Scientist: A lone arginine stands out in this mostly helical, largely nonpolar site on a DUF7041 domain-containing protein from Anthophila. The target sequence is MSTSSEQSPPGGSAPTINRVGVRIPDFSPTDPGLWFGMVERSFDASGVTTEATKFGYVLGALGPQYAAEVRDIIMAPPAEPYTKLKTELIKRLSSSQEQ

Our starting design, a 91-residue minibinder, is SDELIDEIENMIDIAKELLNKAKEVGDEIPIGILSGLINMLENWLEKLKEEIEEGEEEEDEEERKSIKDFLDPLKDGLEKIKKYLEKKAAQ

Predicted starting complex, target first:
């Protein structure tokens, strides 16, 4: 039985923030800079602008092992939490994937 | 009941109470932080419950350990936010 193109895959997280139209792919540690680039395009398209809101969306996309890597940042409430989280997540995950 | 699920539910309850306080004060930074934490924890909780309900004990002991590692310092973080909000509400 064929299905329409709007079928949501069951393996992905359900939309975790009750905002229609914001779609954030699951976090990918392989190229975090690229992931944040895609995420920021989604924010722009959906009108998401504040640090606090962006922070919430990114947290919702993090699996536990990646949240643990940046828990010190999450527990220290900086003035710009999204910017800090983005910077440190990229830095720490890029460094740990050295060849 | 699963002890990890109970712990996550407890942290969500605490964070929701603090979120209500943050909204009464009108401080957007703790509102965003607490909203994001609640959302993340609810997603993890939902996934864990689905795995149990499907009869698949996902053997991902690493996933459960990662959750516990995150929760250990979370209580301290929530306490700091609580003290911050109490100070702000007293002003």
């Amino acid at each position: 039985m064929s299905t329409s193109s709007e079928q949501s895959p069951p393996g992905g997280s359900a939309p975790t923030i009750n905002r229609v139209g914001v779609r954030i792919p699951d976090f990918s540690p392989t190229d975090p800079g690229l992931w944040f680039g895609m995420v920021e395009r989604s924010f722009d398209a959906s009108g998401v602008t504040t640090e606090a809101t962006k922070f919430g969306y990114v947290l919702g996309a993090l699996g536990p092992q990646y949240a643990a890597e940046v828990r010190d940042i999450i527990m220290a409430p900086p003035a710009e939490p999204y910017t800090k989280l983005k910077t440190e997540l990229i830095k720490r995950l890029s460094s740990s994937q050295e060849q | 009941s699963d002890e990890l699920i109970d712990e996550i539910e407890n942290m969500i309850d605490i964070a929701k109470e603090l979120l209500n306080k943050a909204k009464e004060v009108g401080d957007e930074i703790p509102i965003g932080i607490l909203s994001g934490l609640i959302n993340m924890l609810e997603n993890w909780l939902e996934k864990l419950k689905e795995e149990i309900e499907e009869g698949e004990e996902e053997e991902d002991e690493e996933e459960r350990k990662s959750i516990k590692d995150f929760l250990d310092p979370l209580k301290d973080g929530l306490e700091k936010i609580k003290k911050y909000l109490e100070k702000k509400a007293a002003q």

How do they meet?

Colleague: The binder's second and third helices lie across the site, the third passing that arginine, the target's R71. All structures and outcomes here are a model's predictions, and real binding may differ. Each mutant is compared with the reference, the leading design at that point.

Scientist: What does E to D at position 63 of the binder do?

Colleague: The modelled interaction is essentially unchanged, so the reference stays. On the third helix, E63 grazes the target's P64, and the shorter aspartate grazes P64 and Q65. Both acids remain peripheral.

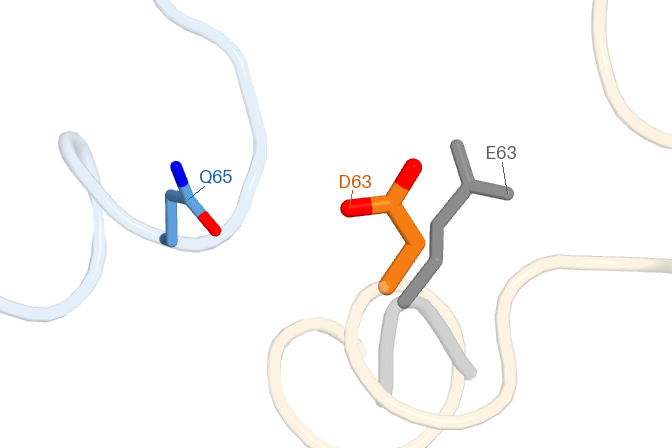
E to D at position 63 near the target's Q65, with the old binder overlaid on the new pose (old side chain gray, new orange, target blue). Throughout, dashed lines are the polar contacts of just the one model drawn; the text follows the consensus of the predictions, so the two can differ.

Scientist: How about I to M at position 67, P to D at 73 and L to I at 74?

Colleague: The predicted interaction gets much weaker, and we discard the mutant. The original third-helix residues rest against the target's P64, R71 and M75, respectively. The mutant cannot be placed reliably, so its contacts are unknown and no single mutation can be blamed.

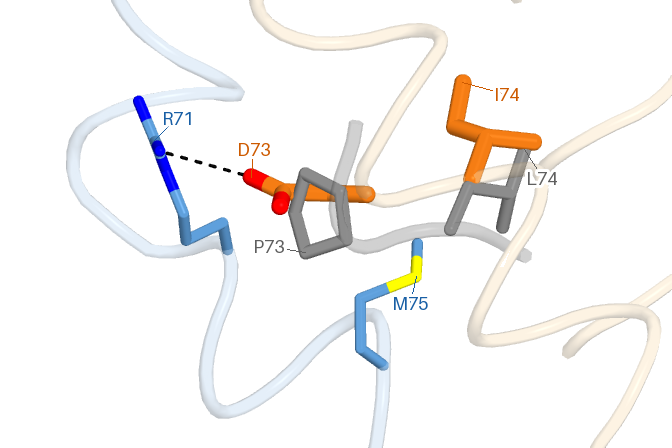
P to D at position 73 and L to I at 74, with the target's R71 and M75.

Scientist: And M to E at position 40, E to I at 63 and S to T at 66?

Colleague: That weakens the modelled interaction, so the reference stands. M40, on the second helix, lies against the target's L59, while E63 and S66 sit by P64. The new pose is uncertain. A charge beside a leucine could be costly, but the mutations are not separated.

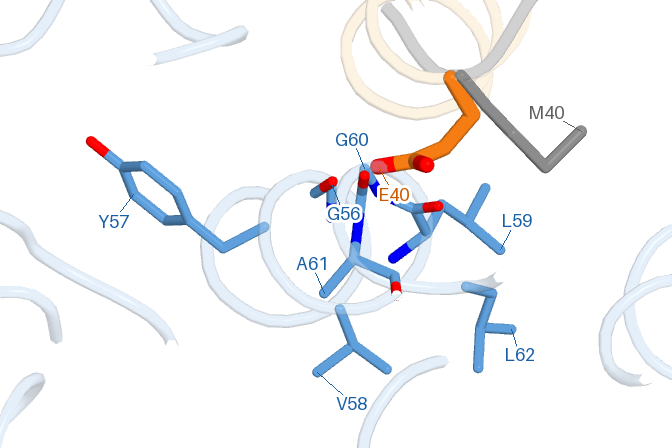
M to E at position 40, overlaid on the earlier pose, near the target's L59 and G60.

Scientist: What about I to A at position 29, P to W at 30 and K to R at 75?

Colleague: The modelled interaction gets stronger, and this mutant becomes the reference. None of the original residues holds a steady contact. Now, on the second helix, A29 brushes the target's A52 and W30 leans on its P77, while the binder's R75, on the third, stays clear. Aromatic rings pair well with proline, so W30 plausibly helps, though it is not tested alone.

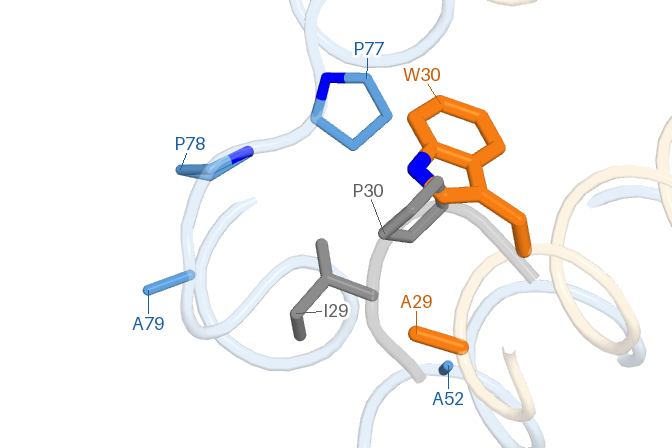
I to A at position 29 and P to W at 30, with the target's A52 and P77.

Scientist: What happens with P to E at position 73?

Colleague: A much stronger interaction is predicted, so we carry E73 forward. Like proline, glutamate lies against the target's R71, but it adds a salt bridge, while the binder's D69 loses its backbone hydrogen bond to R71. The charge pairing may help, as may removing a proline from the third helix.

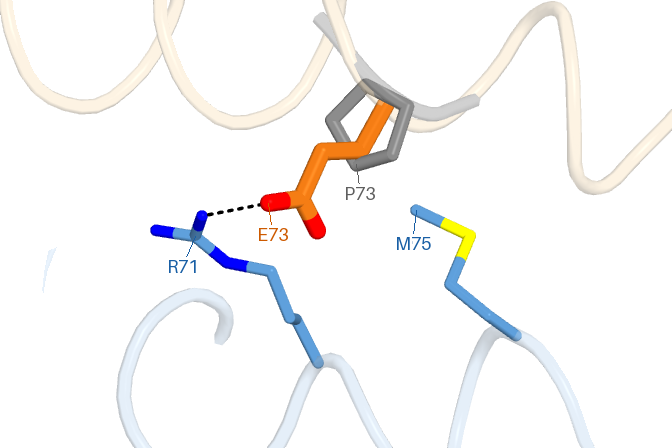
P to E at position 73, with the target's R71 and M75.

Scientist: And I to F at position 33?

Colleague: The computed interaction gets far weaker, and isoleucine stays. From the second helix, I33 nestles against the target's F55 and P77. Phenylalanine keeps both and reaches I74, so the contacts alone don't explain the loss. Perhaps the ring is too bulky here.

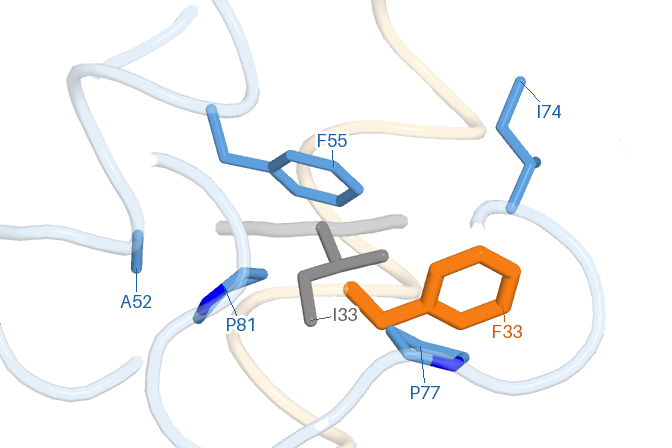
I to F at position 33, among the target's F55, I74 and P77.

Scientist: What does S to L at position 66 do?

Colleague: It strengthens the modelled interaction, and L66 joins the reference. Serine here touches the target's P64, whereas leucine covers Q65 too. A longer side chain probably buries more surface, and leucine also suits a helix better.

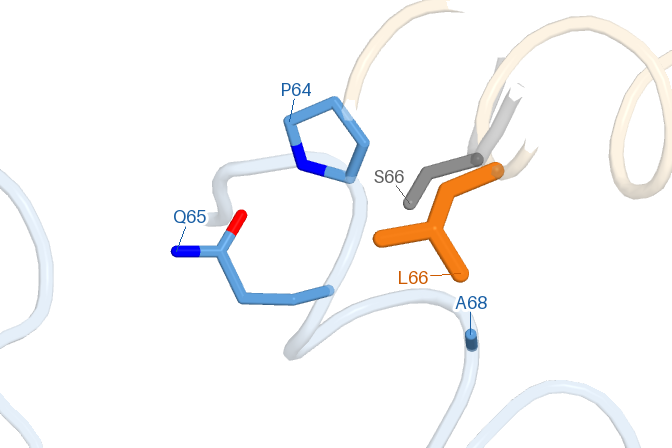
S to L at position 66, with the target's P64, Q65 and A68.

Scientist: Then L to K at position 66?

Colleague: Predicted binding holds about level, and we keep leucine. Lysine meets the same target residues, P64 and Q65. Its hydrocarbon stem can presumably stand in for leucine while the charge reaches water.

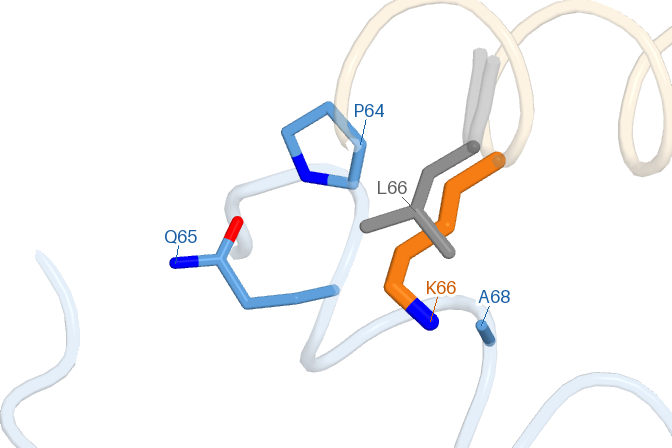
L to K at position 66, with the target's P64, Q65 and A68.

Scientist: And L to M at position 66?

Colleague: The modelled interaction hardly moves, leaving the reference as it is. Methionine also covers the target's P64 and Q65, suggesting that reach matters more here than exact shape.

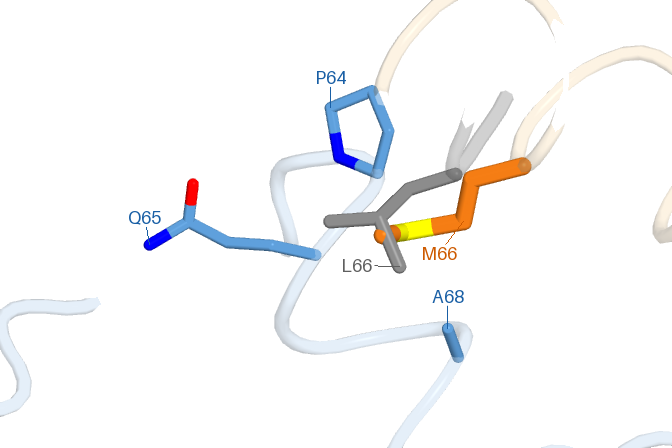
L to M at position 66, with the target's P64, Q65 and A68.

Scientist: How does L to P at position 74 fare?

Colleague: Expected binding is far weaker, so leucine remains. L74 presses against the target's M75, and the mutant has no dependable pose. Proline lacks a backbone NH and may distort the third helix, besides giving up leucine's reach.

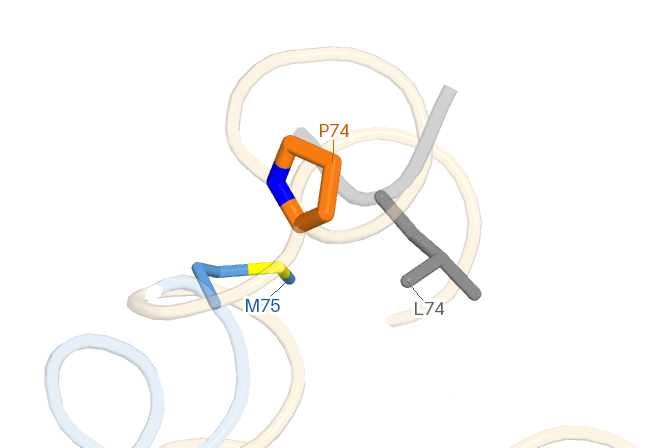
L to P at position 74, overlaid on the earlier pose, with the target's M75.

Scientist: What about A to I at position 29, I to Y at 33 and W to F at 44?

Colleague: Together they greatly weaken the modelled interaction, and none is kept. Position 29 still only skims the target's A52. Y33 retains F55 and P77 and adds I74, hydrogen bonding to its backbone. On the second helix, F44 keeps the target's G63 and P64 but loses A67 and, lacking tryptophan's ring NH, the hydrogen bond to the L62 backbone. The binder's L66 gains A68. Either the ring at 33 or the lost bond could be responsible.

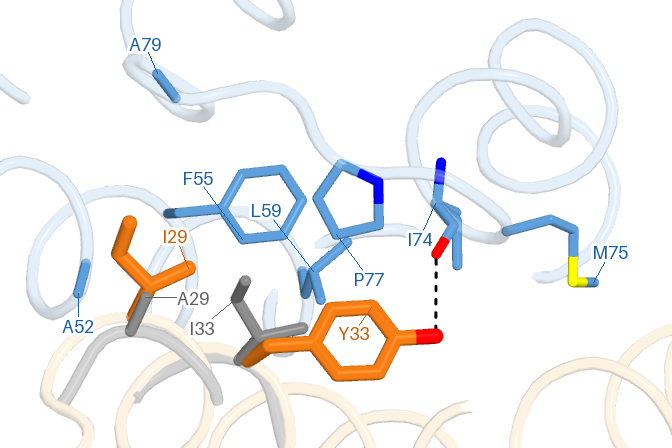
I to Y at position 33 and A to I at 29, with the target's A52, F55, I74 and P77.

Scientist: And E to D at position 28, L to M at 66 and E to H at 73?

Colleague: There is little change in the predicted interaction, so the reference holds. Either acid at 28 just brushes the target's A52, and M66 keeps Q65 but loses P64. H73 stays against R71 without the salt bridge or glutamate's contact with M75. Unless the other mutations compensate, glutamate's earlier gain may owe much to replacing proline.

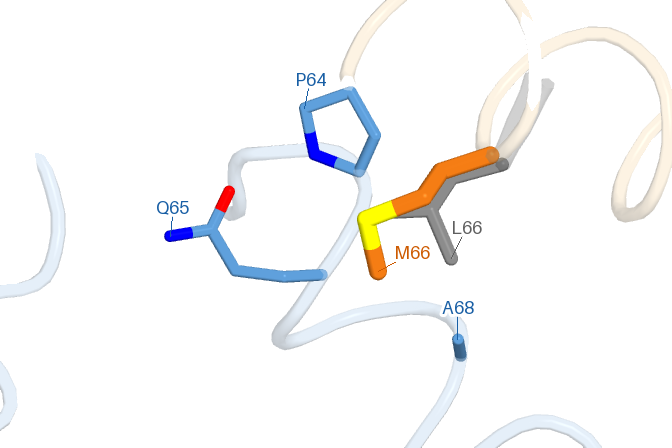
L to M at position 66 in this combined mutant, with the target's P64, Q65 and A68.

Scientist: What about L to I at position 74 alone?

Colleague: The modelled interaction weakens sharply, and we retain leucine. Isoleucine still touches the target's M75, but the binder's F70 no longer does. Branching nearer the backbone may upset their joint fit. This mutation could also account for the earlier loss in the mutant containing it.

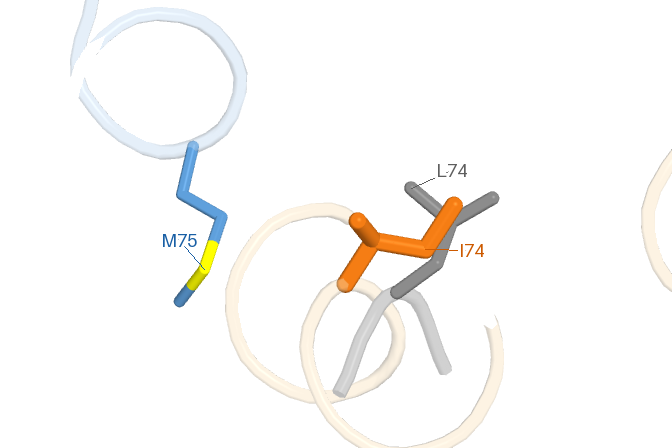
L to I at position 74, with the target's M75.

Scientist: And G to A at position 77 of the binder?

Colleague: This gives a stronger predicted interaction and a new reference. Glycine makes no lasting contact, while alanine's methyl group meets the target's M75. It probably extends the nonpolar cover and steadies the third helix.

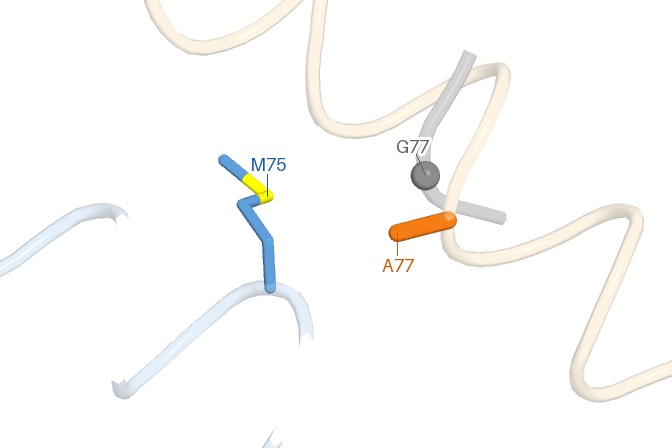
G to A at position 77, with the target's M75.

Scientist: What does L to I at position 37 do?

Colleague: Computed binding stays much the same, and the mutation is not adopted. On the second helix, leucine lightly touches the target's L59 and I74, and isoleucine only L59. Such glancing contacts seem to contribute little.

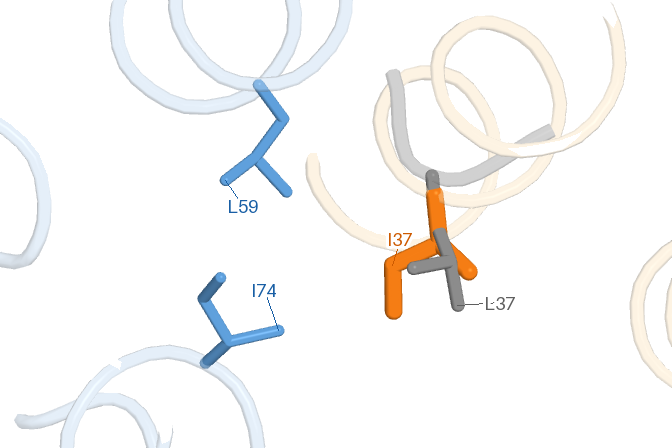
L to I at position 37, with the target's L59 and I74.

Scientist: And M to S at position 40?

Colleague: The modelled interaction becomes much weaker, so methionine stays. Serine trades nonpolar contact with the target's L59 for a hydrogen bond to its backbone. That bond apparently cannot replace the lost cover, which also fits the earlier mutant carrying glutamate here.

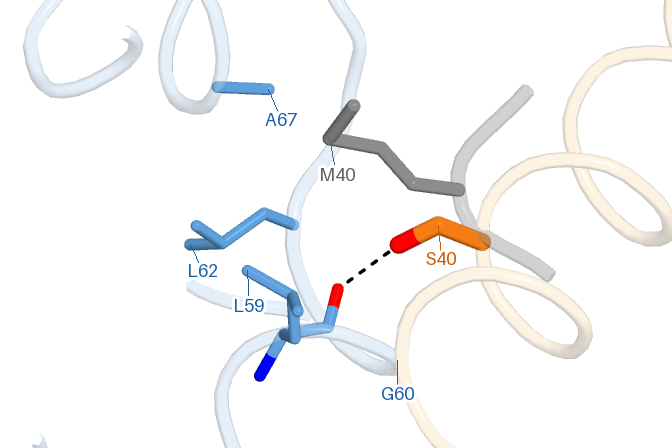
M to S at position 40, with the target's L59, G60, L62 and A67.

Scientist: Which design comes out best overall?

Colleague: The reference carrying A29, W30, L66, E73, R75 and A77. It has a confidently modelled interface and a far stronger predicted interaction than the start. Its sequence is SDELIDEIENMIDIAKELLNKAKEVGDEAWIGILSGLINMLENWLEKLKEEIEEGEEEEDEEERKLIKDFLDELRDALEKIKKYLEKKAAQ

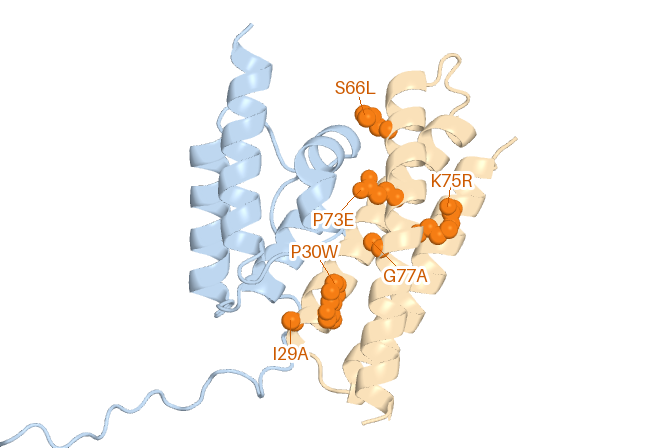
The final complex, with the target pale blue, the binder pale orange and side chains differing from the start as orange spheres.

Scientist: So what does this target want from a binder?

Colleague: The predictions favor closely fitted nonpolar side chains. On the binder's second helix, that means I33 against the target's F55 and P77, M40 against L59, and probably W30 against P77. The binder's N43 and W44 hydrogen bond to the target's backbone at G60 and L62, though neither is tested alone.

On the third helix, F70, L74 and A77 surround the target's M75, and I67 meets its P64. Position 66 suits a longer side chain, whether leucine, methionine or lysine. Glutamate at 73 pairs with the target's R71, although that salt bridge may be dispensable.

The predictions argue against aromatic rings at binder position 33, polar residues at 40, proline at 73 or 74, and isoleucine at 74.